# Reading a nanobody interface with phosphoribosyl-AMP cyclohydrolase

The target is a bacterial phosphoribosyl-AMP cyclohydrolase: MTHDEIDLERLVKFNSDGLVPAIVQDSTNNEVLMMAWMNLESLRLTLSSGRTWFYSRSRQELWAKGDTSGAIQEVMSLLYDCDGDTLLIKVIQRGSGACHTGNYSCFYRDLIADSKMAS

The starting binder is a nanobody: EVQLLESGGGLVQAGDSLRLSCAASGRPIGNYSMGWFRQAPGKEREFVAAISRLLDKTYYADSVKGRFTISRDNAKNTVYLQMNSLKPEDTAIYYCAASLALLLDDPDDESLYDYWGQGTQVTVSS

Residues are numbered sequentially along each chain, not by an antibody scheme. Every structure and every verdict on binding here comes from computation, not measurement.

The site joins the target's N-terminal segment, a helix bearing L47, and a strand around V75. In the binder's CDR3 loop, L102 and L103 rest against target L47 and hydrogen-bond with it, backbone to backbone. CDR2 reaches target D4 and M76, while binder E1 and R27 form salt bridges with target R94 and E74, respectively.

## 1. D105H

Binder D105, in CDR3, hydrogen-bonds through its backbone to target H3. What happens with histidine there?

The variant is predicted to bind worse, and the starting design stays. No reliable pose emerges to explain this, though aspartate's short, acidic side chain may suit the neighborhood of H3.

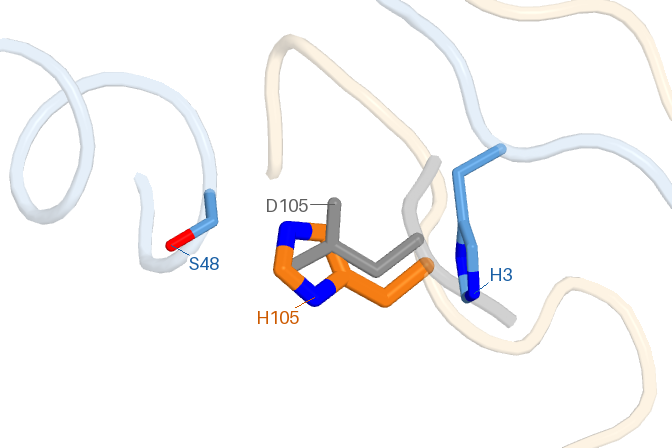
D105H is shown near target H3 and S48, with the old side chain gray, the new one orange and target residues blue. Each close-up shows one of several predicted models, with close polar atoms joined by dashes; the description keeps to bonds found in a majority of the models.

## 2. S52T

In CDR2, binder S52 hydrogen-bonds to target D4. Does it matter if threonine keeps the hydroxyl and adds a methyl group?

Here it does: predicted binding is far worse, and the mutation is dropped. The complex cannot be modelled with confidence, so crowding of this design's bonds to D4 is only a guess.

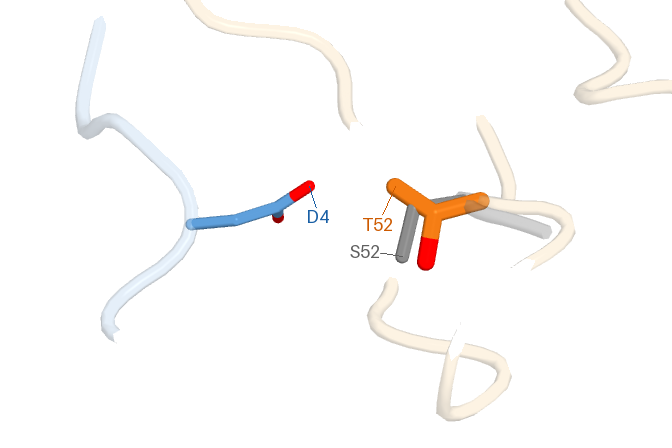
S52T is shown beside target D4.

## 3. L54E/L100I/L102F

Binder L54, in CDR2, grazes target I6 and L47. In CDR3, L100 lies against target E74, and L102 against L47 and V75. What comes of replacing all three leucines?

This variant is predicted to bind better and becomes the best design so far. F102 keeps the old contacts and reaches target L78, I100 adds target G50, and E54 only brushes target M76. Binder A101 settles against target S49, while binder R27 and R53 lose their packing with I92 and M76. The aromatic ring plausibly fills the hydrophobic patch more fully, but no mutation can be credited alone.

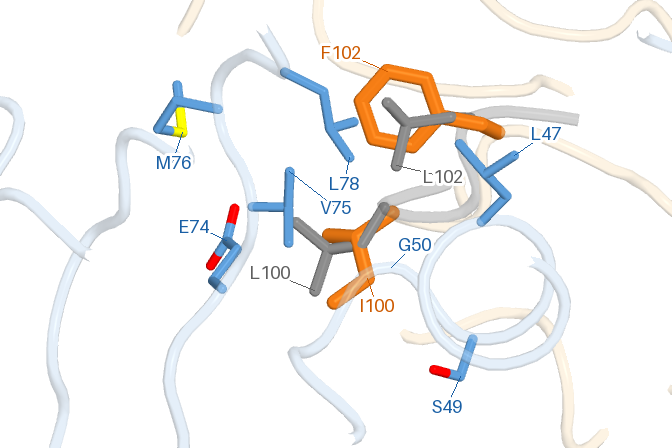
L102F and L100I are shown among target L47, G50, E74, V75 and L78.

## 4. L104F/L112I/D114N

In CDR3, binder L104 now skims target D4, L112 skims target S48, and D114 has no lasting contact. How does the interface respond to these peripheral mutations?

The prediction is worse binding, so none is kept. F104 makes backbone hydrogen bonds with target D4, binder E1 regains its bridge to R94, and F102 touches target S77, while I112 and N114 stay clear. These mostly added contacts do not explain the decline.

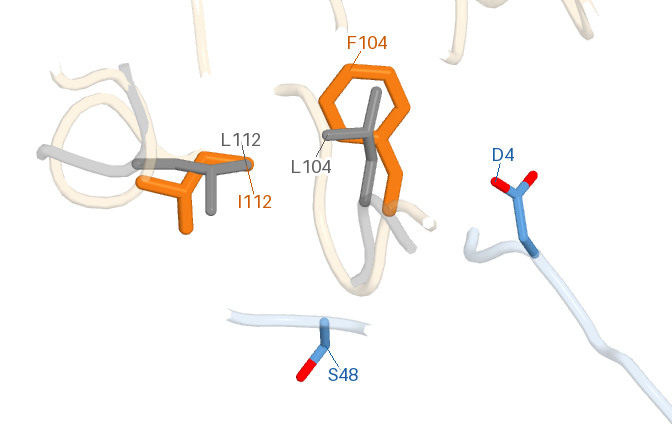
L104F and L112I are shown with target D4 and S48.

## 5. Y32F

Binder Y32, in CDR1, has no stable contact with the target. Does removing its hydroxyl change anything?

It does: the variant is predicted to bind better, and F32 is carried forward. It makes no stable contact either, and binder R53 loses a hydrogen bond to the backbone of target M76. The benefit may be indirect, perhaps through how the binder's loops pack.

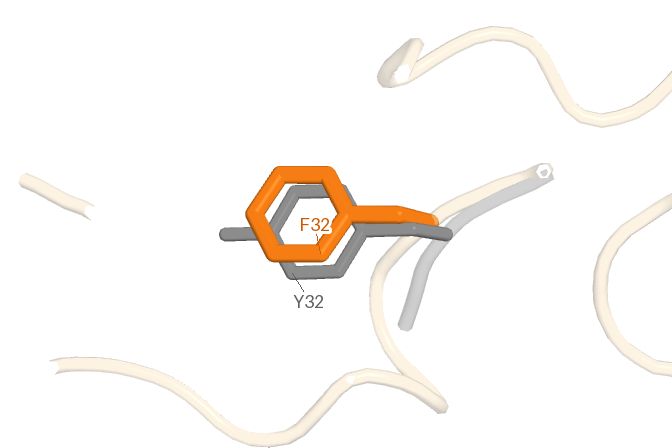
Y32F is shown with no target residue close enough to draw.

## 6. Y59F/I100Y/L103F

Binder Y59, in CDR2, hydrogen-bonds to target D4. I100 meets target G50 and E74, and L103 nestles among target D4, I6, L47 and S48. What follows from one hydroxyl removed and two rings added?

The design is predicted to bind far worse and is set aside. It has no dependable pose. The rings may be too bulky for their places, though the missing hydroxyl at 59 could also matter.

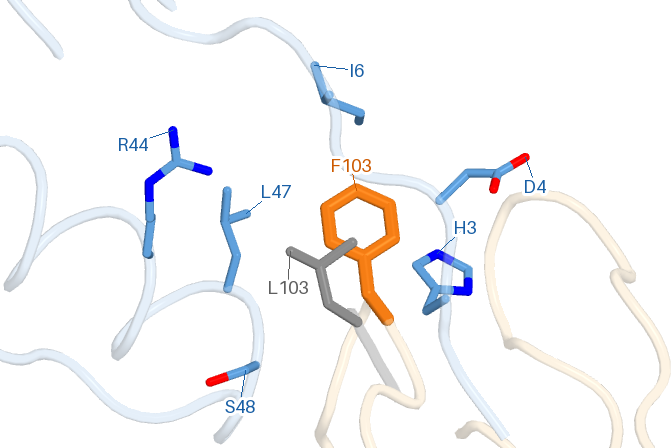
L103F is shown among target H3, D4, I6, R44, L47 and S48.

## 7. S52V/L103F/D108H

Binder S52 now only grazes target D4, L103 sits between the target's N-terminal segment and L47, and D108 in CDR3 has no regular partner. How does L103F fare in this company?

Predicted binding is again far worse, with no trustworthy pose, and the best design so far stands. Sharing L103F with the previous trial suggests that the space favors leucine over a rigid ring, but neither trial isolates it.

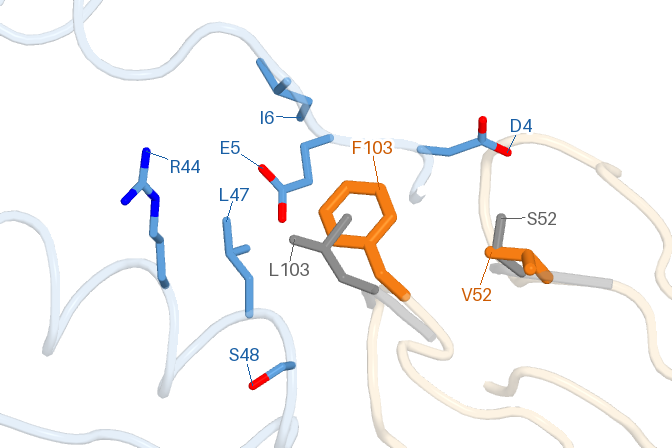
L103F and S52V are shown near target D4, I6, L47 and S48.

## 8. R27K/N31I/D108I

In CDR1, binder R27 pairs with target E74 while lying near the like-charged R94, and N31 brushes target M76. Binder D108 stays off the target. What do a lysine and two isoleucines bring?

They give a design predicted to bind far worse, which is discarded. K27 loses the salt bridge yet remains near R94, and neither isoleucine adds contact. Binder D105 loses its packing with H3, although R53 gains hydrogen bonds to the target strand. Keeping a repulsion while losing an attraction is a plausible contributor.

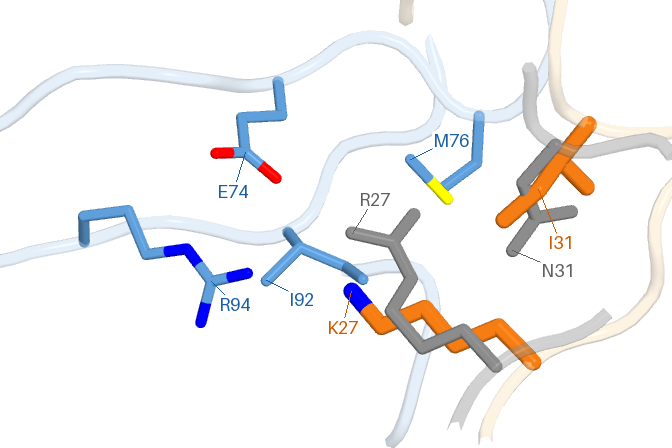
R27K and N31I are shown with target E74, M76, I92 and R94.

## 9. S52T/K57I/D114N

In CDR2, binder K57 forms a salt bridge with target D4, which S52 lightly touches. Binder D114 has no consistent contact. What happens when two charges go and threonine is tried again?

The result is predicted to bind better and becomes the best design so far. I57 leans on target E5, while T52 and N114 hold no lasting contact. Binder Y59 and L103 also let go of D4. Isoleucine may suit the nonpolar stem of E5, and less reliance on D4 could explain why S52T is now tolerated.

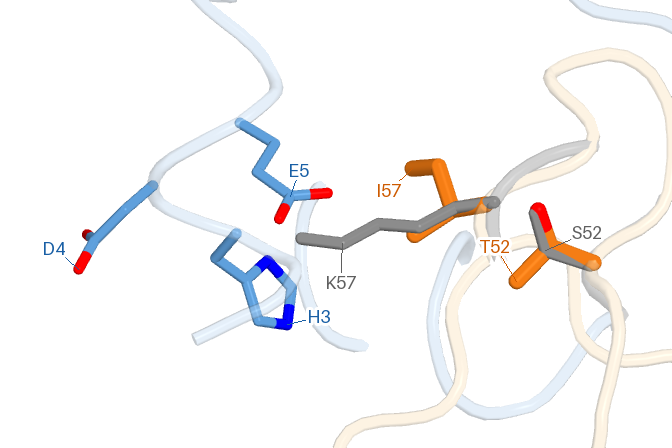
K57I and S52T are shown beside target H3, D4 and E5.

## 10. R53K/F102Y/D105E

Binder R53 skims target V75 and M76, F102 covers target L47, V75 and L78, and D105 hydrogen-bonds to target H3. How does swapping each for a close relative turn out?

Binding is predicted to be far worse, so nothing carries over. K53 and Y102 hydrogen-bond to the target strand's backbone, but Y102 loses L78 and E105 trades H3 for target S48. Binder L55 and A101 come away from I6 and S48, respectively. The new polar bonds apparently fail to repay these losses.

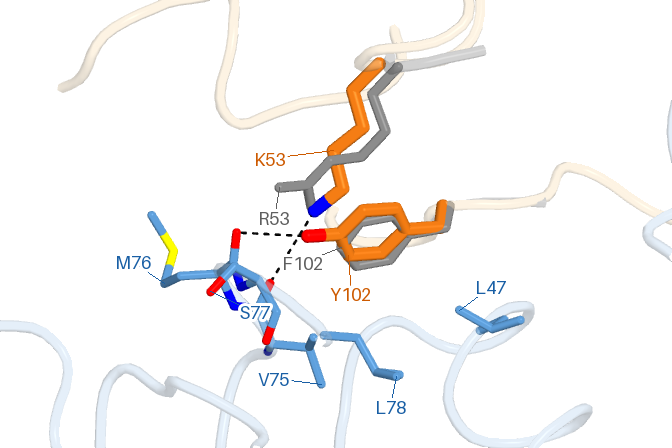
F102Y and R53K are shown with target L47, V75, M76, S77 and L78.

## 11. I29V/F32Y/I57S

Binder I29 and F32, in CDR1, have no persistent target contact, while I57 rests on target E5. What if both isoleucines shrink and tyrosine returns?

This combination is predicted to bind far worse and is left behind. None of the new residues holds on to the target, and binder R27 loses its bridge to E74, though nearby like-charge pairings also disappear. Undoing Y32F and giving up E5 probably both contribute.

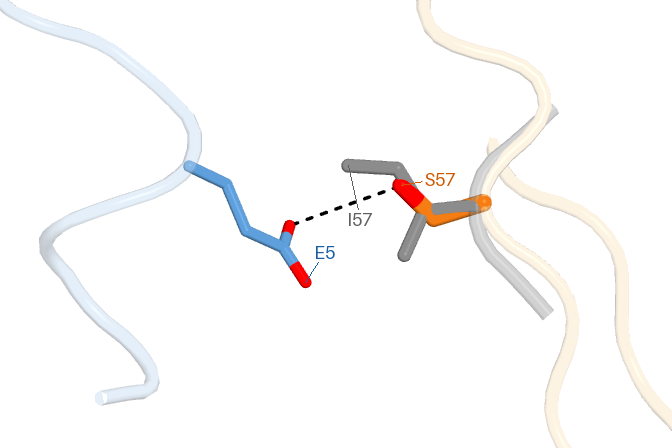
I57S is shown next to target E5.

## 12. F102Y

Binder F102 lies against target L47, V75 and L78. What does a hydroxyl on its ring do when nothing else is mutated?

Tyrosine makes predicted binding far worse, so phenylalanine remains. Y102 keeps those contacts and adds a hydrogen bond to the backbone of target M76. No lost contact accounts for the drop. Stripping water from a hydroxyl in this hydrophobic patch may cost more than the bond returns.

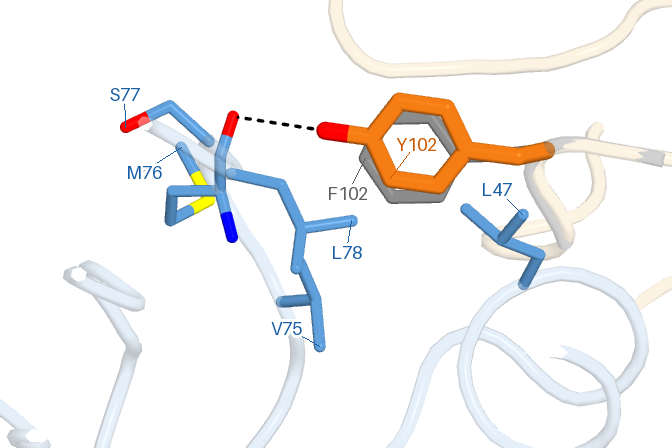
F102Y is shown among target L47, V75, M76, S77 and L78.

## 13. R53T

Binder R53, in CDR2, makes only glancing contact with target V75 and M76. What is the effect of a short, neutral threonine?

The variant is predicted to bind far worse, and arginine is retained. T53 has no stable contact, and binder F102 loses target L78. Arginine may help position that ring, or its charge may complement a site with several acidic residues.

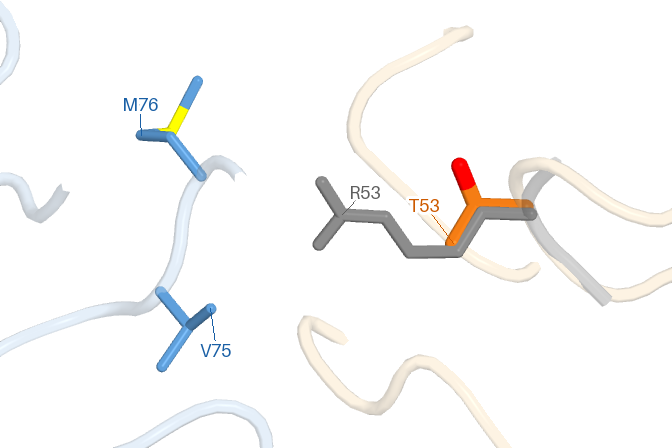
R53T is shown near target V75 and M76.

## 14. A101L/F102S/L104Q

Binder A101 sits against target S48 and S49, F102 occupies the hydrophobic patch, and L104 no longer has a regular contact. What comes of redistributing bulk along CDR3?

The prediction is far worse binding, and the best design so far is unchanged. With no reliable pose, the cause is uncertain: serine would leave the patch largely uncovered, and leucine might crowd the helix.

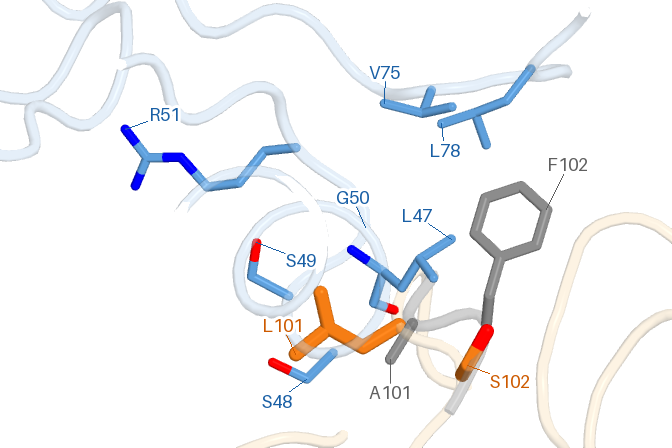
F102S and A101L are overlaid on the earlier design's pose, near target L47, S48, S49, V75 and L78.

## 15. I57D/A101V/L103K

Binder I57 meets target E5, A101 meets target S48 and S49, and L103 lies among target H3, I6 and L47. How does the site respond to two charges and a valine?

This variant is predicted to bind far worse and is not adopted. Its placement is uncertain, but aspartate could repel E5, lysine could bury a charge beside I6 and L47, and valine could be too large.

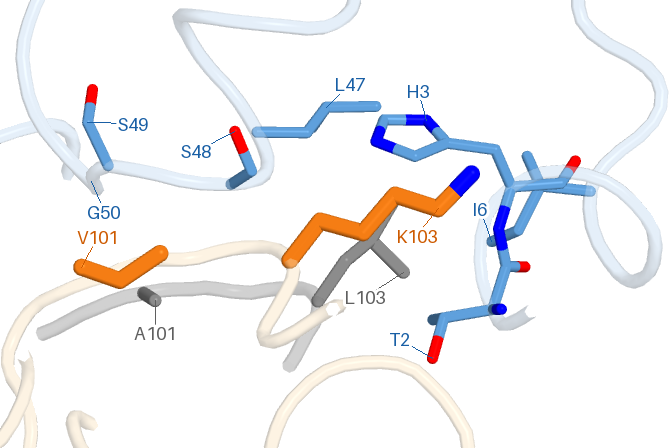
L103K and A101V are overlaid on the earlier design's pose, near target H3, I6, L47, S48 and S49.

## What this target wants

The best design overall comes from trial 9. It carries Y32F/S52T/L54E/K57I/L100I/L102F/D114N and is predicted to bind far better than the start, with a confidently modelled interface.

Its sequence is: EVQLLESGGGLVQAGDSLRLSCAASGRPIGNFSMGWFRQAPGKEREFVAAITRELDITYYADSVKGRFTISRDNAKNTVYLQMNSLKPEDTAIYYCAASIAFLLDDPDDESLYNYWGQGTQVTVSS

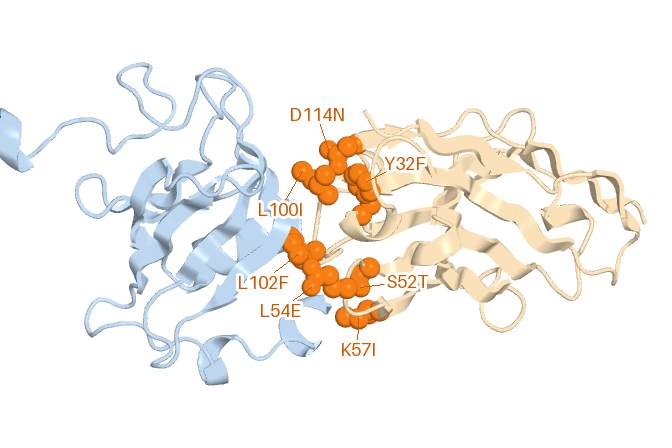
The final complex is shown with the target pale blue, the binder pale orange and side chains that differ from the start as orange spheres.

The predictions favor a hydrophobic CDR3 whose backbone bonds to target L47. That means phenylalanine at binder position 102 against target L47, V75 and L78, and leucine at 103 against H3, I6 and L47. Beside them, a small A101 and an aliphatic I100 appear to fit, though positions 100, 101 and 103 change only in combinations.

Around this core, the predictions favor binder D105 near target H3, a nonpolar I57 on target E5, and R27 paired with target E74. Single mutations also support binder F32 and R53, despite their scant direct contact.

They argue against a hydroxyl at 102 and, less directly, against a ring or charge at 103, extra bulk at 100 or 101, and a small polar or acidic residue at 57. Extra hydrogen bonds alone are no assurance of better predicted binding here.